A tryptophan, flanked by tyrosines and acidic side chains, marks a helical surface on the DUF3791 domain-containing protein from Bacteroidales, the target of this nanobody design. Every structure and outcome here comes from a prediction model, and none from an assay.

Target sequence: MSLRISSDEELKTIFVSSCIETVANHLECSASDVYLRMQRVGFIEGYIWKYYDTLHTQSREYVLDDVLEALNNWEKVKITNNKDT

Starting nanobody: EVQLLESGGGLVQAGDSLRLSCAASGRSISRLSVGWFRQAPGKEREFVAAISLDGDETYYADSVKGRFTISRDNAKNTVYLQMNSLKPEDTAIYYCAAVVPPPLDGLPSEEFYNYWGQGTQVTVSS

Predicted complex (target, then binder):
């Protein structure tokens, strides 16, 4: 078995999984529930992946607070945009 | 906690320029999207301009496009609104607002901003 250096995409995938687990542990719910909540609003690619470079350098506590606040904002916008005017 | 303080308002004549400042404390603006809103007497508060946290994306209301410029200075933790060619219709209280970035199509909608300043008055006489 040979070792390979992880690509940027692999590192971002690991970070996304870490964010999901950190949020799930904080909210005391399953990781799959958090994943589905994020997927519904496009949060994984639109926020976590997009801002990986600045997020992964922050403390775990900072990332948790940032991600939770951002996810709530994403849900507000996506839910509001489903309303007819 | 984020606290925002607007400054730079005042009385000016039509055609003049004015620069508003929004100084943030409690959190770095490098992690925030920032917007300017305004409320004229007897009217609802309306969107003026917004800038994304990375500074690459700016949004302007049609009524100010080409005259107003939003910018950020992360070292001073401050966002600016440069207002040129001011008109009496620009008379309003101007509010700075901030949020951990929503999707970009949410930036013009005031309901998604979590942190608000107290406002600064801009009065443009003819």

That tryptophan is the target's Trp74. Numbering is sequential along each chain and follows no antibody scheme. Edits are always to the nanobody, mostly within its binding loops (CDRs). The starting design, which the model cannot place reliably on the target, is the current lead.

## Trial 1: Positions 31 and 115

What happens if Arg31 to Lys in CDR1 is paired with Tyr115 to Asp in CDR3? The pair comes out behind in the prediction and is dropped. One edit keeps a positive charge and the other trades a ring for an acid, but neither design docks reliably, so contacts offer no explanation.

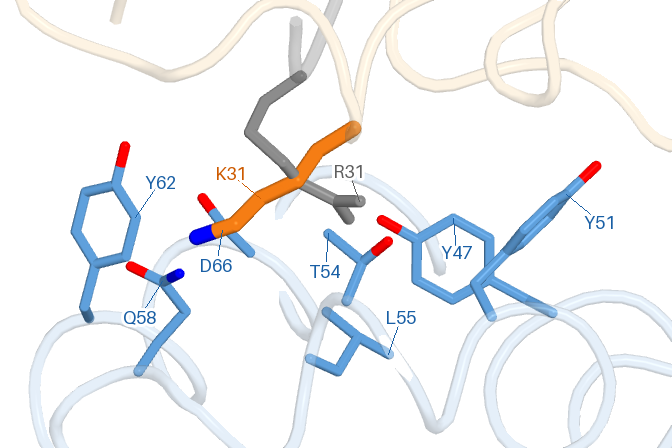
Arg31 to Lys near target Tyr62 and Asp66, with the old side chain gray, the new one orange and target residues blue. Each close-up shows one of several predicted models, with close polar atoms joined by dashes; some don't hold up in repeat predictions, and the text doesn't count them.

## Trial 2: Position 53

How does Leu53 to Phe fare in CDR2? It underperforms in silico and is set aside. With the larger, aromatic side chain, the nanobody's placement remains too uncertain to interpret.

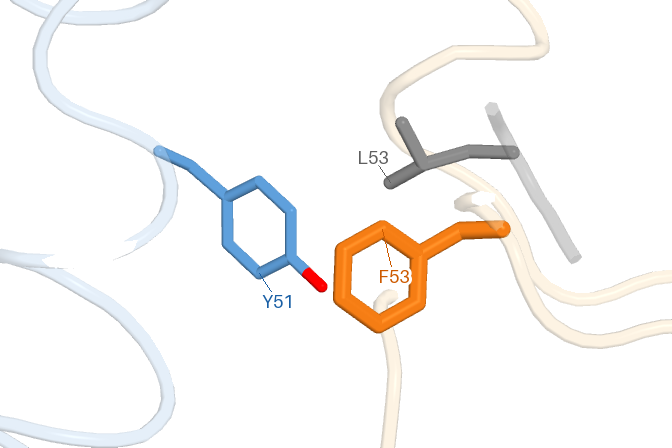
Leu53 to Phe beside target Tyr51.

## Trial 3: Positions 54 and 112

What about Asp54 to Leu in CDR2 with Phe112 to Leu in CDR3? Together they are computed to be favorable and become the current lead. A credible complex appears, with Leu54 against the target's Tyr51 and Leu112 against its Lys76 and Val77. Leucine plausibly suits a tyrosine ring better than a charged aspartate does, though neither edit is tested alone.

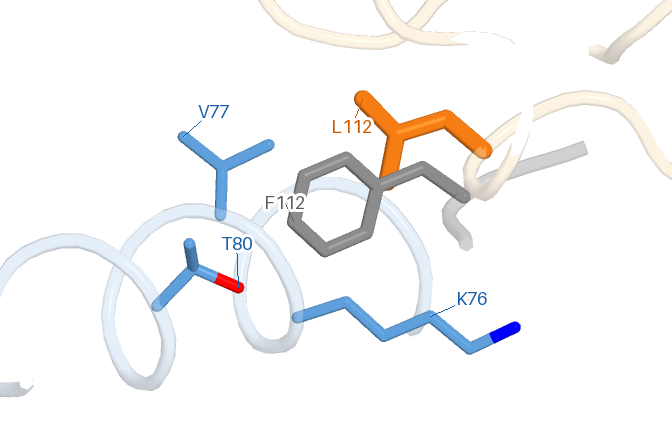
Phe112 to Leu near target Lys76, Val77 and Thr80.

## Trial 4: Positions 30 and 101

Where do Ser30 to Leu in CDR1 and Pro101 to Asn in CDR3 take the design? It comes out behind in the prediction, so both are discarded. Ser30 only grazes the target's Thr54, whereas Pro101 rests against target Tyr47 and Tyr51 and hydrogen-bonds through its backbone to Trp74. The variant loses its reliable placement. Removing the rigid proline is the likelier cause, though the pairing leaves that open.

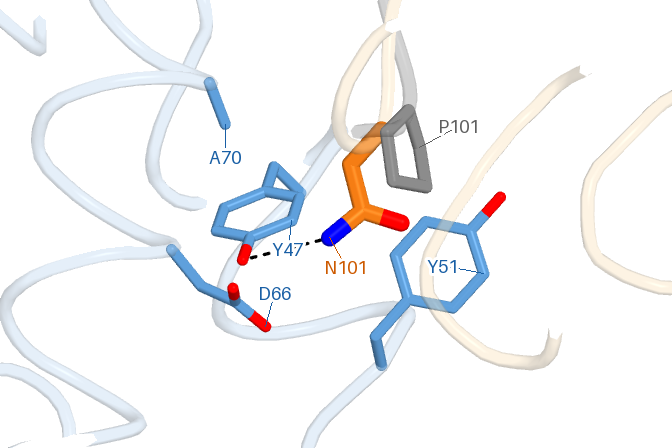
Pro101 to Asn near target Tyr47 and Tyr51.

## Trial 5: Positions 27 and 109

What follows from Arg27 to Asn in CDR1 and Ser109 to Arg in CDR3? This variant outperforms the current lead in silico and replaces it. Position 27 gives up salt bridges to the target's Asp66 and Glu69 and merely brushes its Tyr62. Ser109 has no lasting contact, but the longer Arg109 lies against target Val77 and hydrogen-bonds to Thr80 and Asn81. That added reach may outweigh the lost bridges, although contacts also change elsewhere.

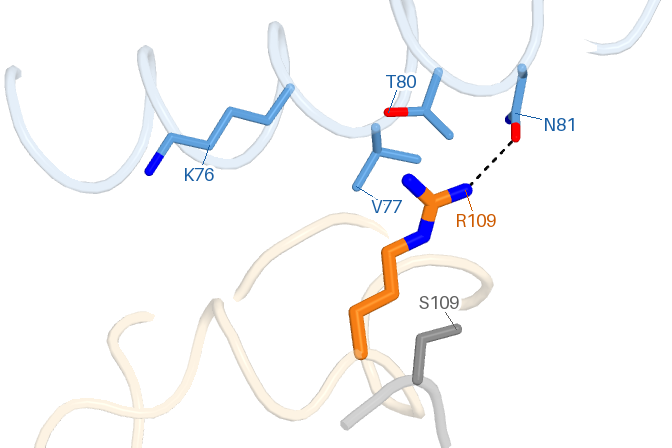
Ser109 to Arg near target Val77, Thr80 and Asn81.

## Trial 6: Position 53

How does Leu53 to Lys compare? The edit is computed to be favorable and is carried forward. Like leucine, lysine lays its carbon chain against the target's Tyr51, but it adds a hydrogen bond to target Tyr47. A greasy stem with a polar tip seems to suit these tyrosines. Elsewhere, the nanobody's Arg31 gains a salt bridge to target Glu69, while its Glu57 loses one to target Lys50.

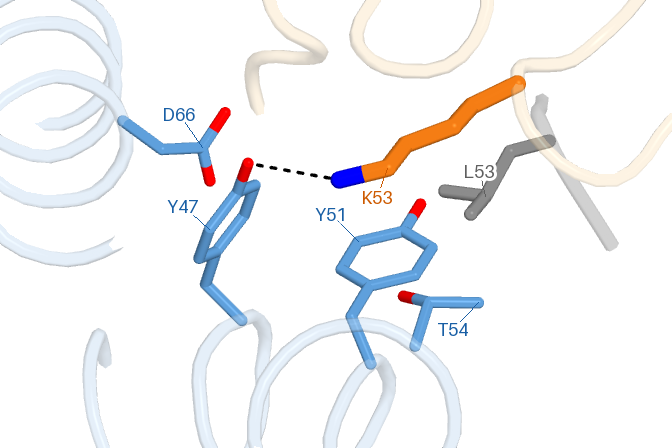
Leu53 to Lys near target Tyr47 and Tyr51.

## Trial 7: Positions 99 and 114

What do Val99 to Ala and Asn114 to Ser do in CDR3? They underperform in silico and are not kept. Val99 lightly touches the target's Asn73 and Asn114 hydrogen-bonds to it, and neither shorter replacement keeps that contact. The nanobody shifts, and its Arg31 loses the salt bridges to target Asp66 and Glu69. The contacts with Asn73 may help hold the orientation.

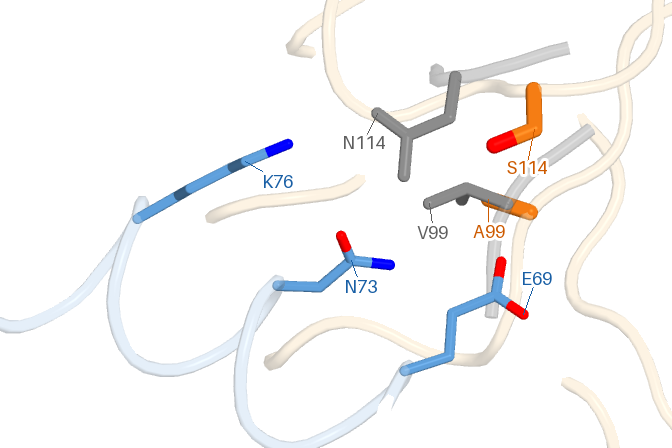
Val99 to Ala and Asn114 to Ser near target Glu69, Asn73 and Lys76.

## Trial 8: Position 27

What if Asn27 to Arg restores the original residue? The reversal comes out behind in the prediction, so Asn27 stays. The asparagine has no steady contact, while Arg27 forms a salt bridge with the target's Glu69. However, the nanobody's Arg31 then loses Glu69 and picks up target Asp65, and its Tyr115 loses contact with Glu69 too. The arginines appear to compete for the same acid.

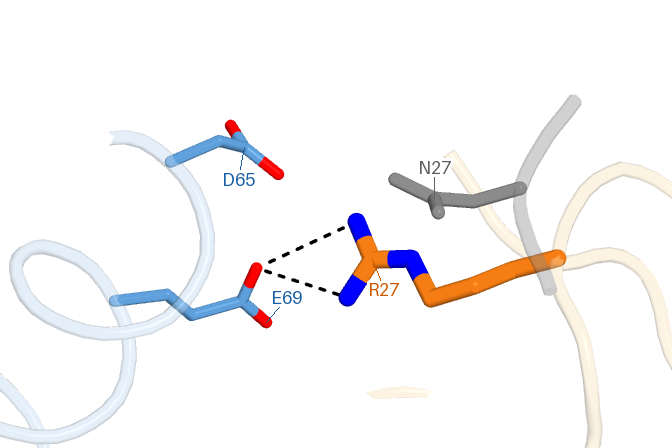
Asn27 to Arg near target Asp65 and Glu69.

## Trial 9: Positions 53 and 54

How does CDR2 respond to Lys53 to Pro with Leu54 to Ser? The combination is computed to be unfavorable and is dropped. Pro53 still meets the target's Tyr51 but cannot hydrogen-bond to its Tyr47, and the small, polar Ser54 lets go of Tyr51. The nanobody shifts, losing the backbone bond from its Val100 to target Asn73. Either edit could be responsible.

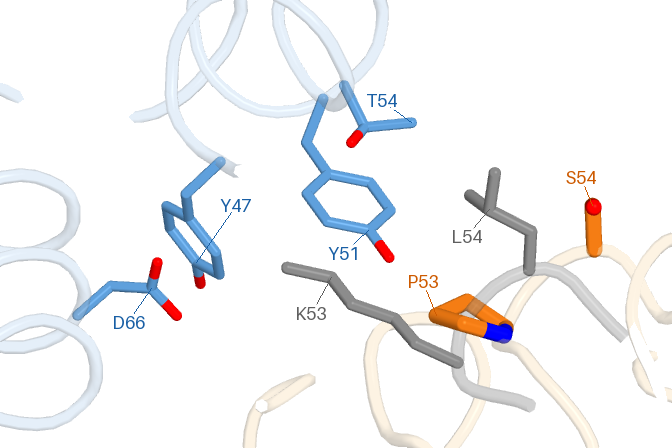
Lys53 to Pro and Leu54 to Ser near target Tyr47, Tyr51 and Thr54.

## Trial 10: Position 108

What is the effect of Pro108 to Thr in CDR3? The design comes out far behind in the prediction, and the current lead stands. Neither residue makes steady contact with the target, so direct contacts do not explain this. Proline may help shape the loop, and without it the nanobody's Pro102 leaves target Asn73 and its Lys53 loses the bond to target Tyr47.

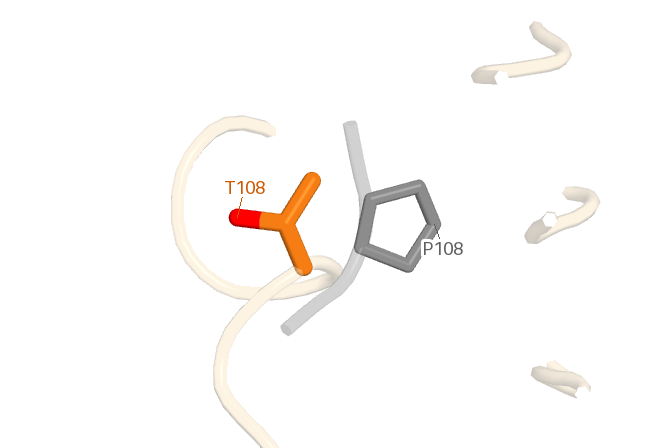
Pro108 to Thr, with no target residue close enough to draw.

## Trial 11: Position 100

What does Val100 to Tyr do in CDR3? It underperforms badly in silico and is rejected. Val100 nestles among the target's Tyr47, Glu69 and Ala70, with a backbone hydrogen bond to its Asn73. With tyrosine, the model finds no dependable complex, probably because the ring is too large for this space.

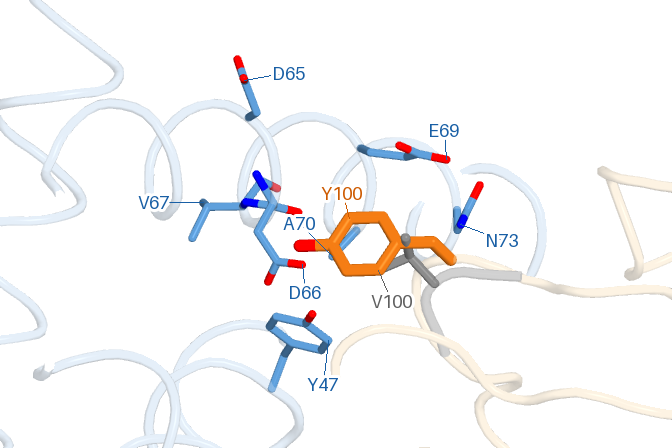
Val100 to Tyr laid onto the earlier design's pose, near target Tyr47, Glu69, Ala70 and Asn73.

## Trial 12: Positions 108 and 112

And if Pro108 to Thr comes with Leu112 to Phe? The pair comes out ahead in the prediction and becomes the current lead. Thr108 still has no steady contact. Where Leu112 only skims the target's Val77, the restored Phe112 spreads across target Lys76, Val77 and Thr80, and the neighboring Glu111 gains a backbone hydrogen bond to that lysine. Since Thr108 alone fares so poorly, Phe112 makes the difference here, likely through its broader face. The nanobody's Lys53 also moves its hydrogen bond from target Tyr47 to Thr54.

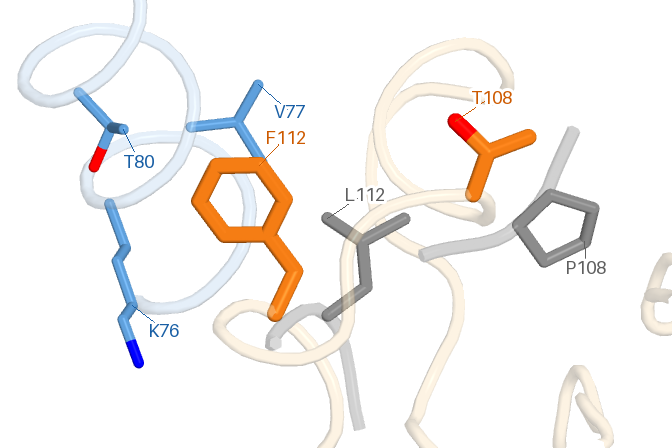
Leu112 to Phe and Pro108 to Thr, with target Lys76, Val77 and Thr80.

## Trial 13: Position 103

How does Pro103 to Ser turn out in CDR3? It is computed to be unfavorable, and the proline stays. Pro103 sits against both Trp74 and Val77 of the target, while serine keeps only Trp74. The nanobody's Pro102 picks up Val77, but its Lys53 loses the bond to target Thr54. A rigid, nonpolar ring seems the better match for this hydrophobic patch.

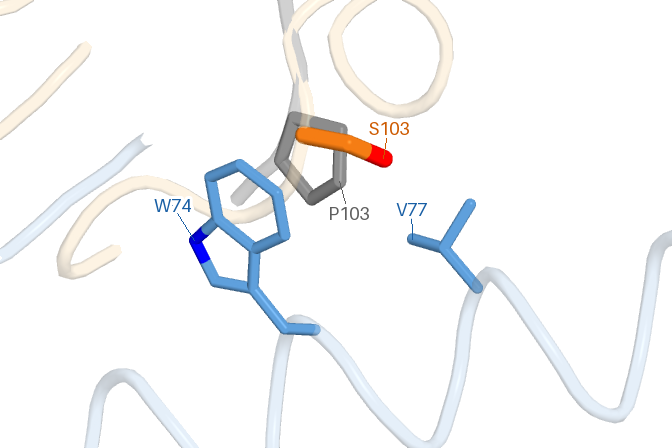
Pro103 to Ser beside target Trp74 and Val77.

## Trial 14: Position 106

What comes of Gly106 to Ala, also in CDR3? It outperforms the current lead in silico and is adopted. Glycine makes no lasting contact, whereas alanine's methyl group reaches the target's Val77. It probably fills a small gap, and it may also stiffen the loop.

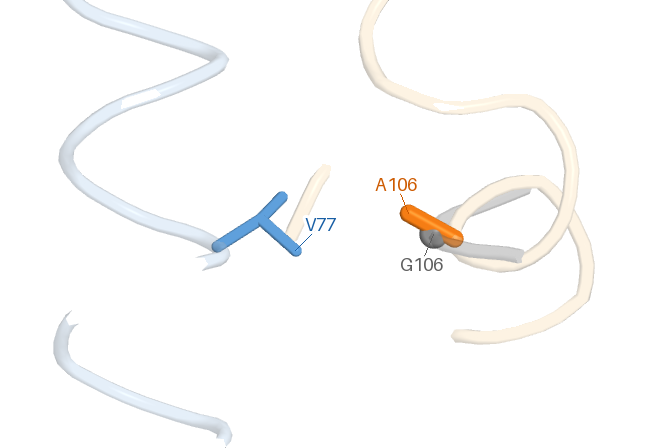
Gly106 to Ala beside target Val77.

## Trial 15: Positions 102 and 109

How do Pro102 to Arg and Arg109 to Tyr fare in CDR3? They come out far behind in the prediction and are discarded. Pro102 lightly contacts the target's Asn73, Trp74 and Val77, while Arg109 hydrogen-bonds to its Asn81 and forms a salt bridge with its Asp84. The variant no longer docks convincingly. Crowding at position 102 or the lost charge at 109 could account for that.

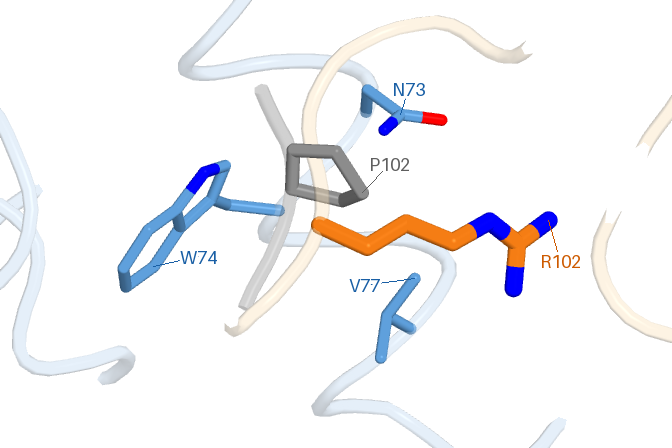
Pro102 to Arg near target Asn73, Trp74 and Val77.

## Trial 16: Position 54

What happens with Leu54 to Phe in CDR2? The edit is computed to be strongly unfavorable, so leucine remains. Leu54 touches the target's Tyr51, and phenylalanine extends that to its Tyr47 and Thr54. Yet the nanobody's Lys53 leaves Tyr51 and pairs with target Asp66, while its Arg31 loses the salt bridges to target Asp66 and Glu69. The ring seems to gain its contacts at its neighbors' expense.

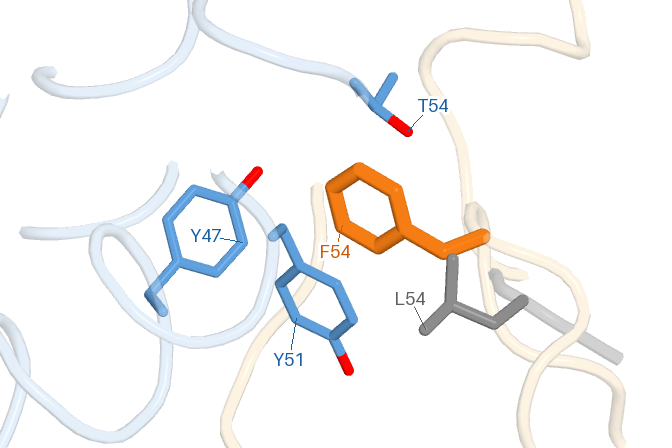
Leu54 to Phe near target Tyr47, Tyr51 and Thr54.

## Trial 17: Positions 31 and 100

What about Arg31 to Gln with Val100 to His? The variant underperforms by a wide margin in silico and is dropped. Neutral Gln31 rests on the target's Tyr62, giving up the salt bridges to its Asp66 and Glu69. His100 hydrogen-bonds to those acids and keeps the backbone bond to target Asn73, but loses valine's contact with target Tyr47. The new bonds apparently do not repay the losses, though the edits cannot be judged separately.

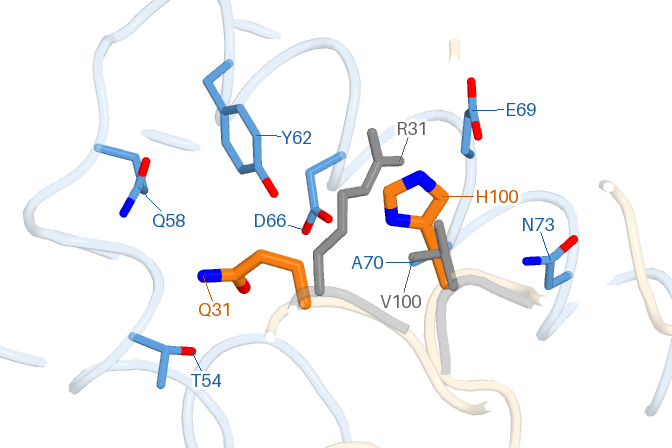
Arg31 to Gln and Val100 to His near target Tyr62, Asp66 and Glu69.

## Trial 18: Positions 101 and 112

How do Pro101 to Tyr and Phe112 to Glu compare with the current lead? They are computed to be highly unfavorable and are not kept. Pro101 fits against the target's Tyr47 and Tyr51, and Phe112 covers its Lys76, Val77 and Thr80. After the edits, no trustworthy placement remains. Added bulk beside the tyrosines and a charge beside the valine are both plausible causes.

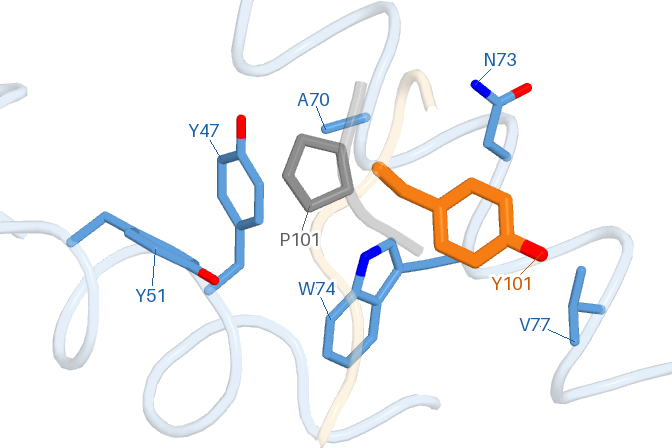
Pro101 to Tyr near target Tyr47, Tyr51 and Trp74.

## What the target wants

The best design is the one from trial 14, which comes out far ahead of the start in the prediction and has a confidently modelled interface. It carries Arg27 to Asn, Leu53 to Lys, Asp54 to Leu, Gly106 to Ala, Pro108 to Thr and Ser109 to Arg.

Final nanobody: EVQLLESGGGLVQAGDSLRLSCAASGNSISRLSVGWFRQAPGKEREFVAAISKLGDETYYADSVKGRFTISRDNAKNTVYLQMNSLKPEDTAIYYCAAVVPPPLDALTREEFYNYWGQGTQVTVSS

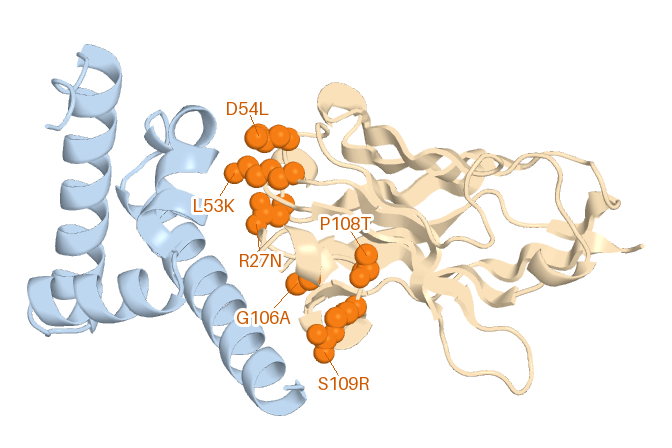
The final complex, with the target pale blue, the nanobody pale orange and side chains that differ from the start as orange spheres.

The predictions favor a compact, nonpolar CDR3 core, with Val100 and Pro101 against the target's Tyr47 and their backbones bonded to its Asn73 and Trp74. Around target Val77, they favor proline at nanobody position 103, a small methyl group at 106 and a broad aromatic ring at 112. At target Tyr51, they favor a medium-sized hydrophobic residue at 54 and a long, polar-tipped one at 53.

Charged and polar contacts complete the modelled interface. The nanobody's Arg31 pairs with target Asp66 and Glu69, and its Arg109 with target Asn81 and Asp84. Its Asn114 and Tyr115 hydrogen-bond to target Asn73 and Glu69, respectively.

The predictions disfavor large rings at 54 and 100, a competing arginine at 27, and replacement of the prolines at 101 to 103, although 101 and 102 are changed only alongside other edits. Thr108 comes out ahead only together with Phe112. A new contact is worth having when the existing ones can accommodate it.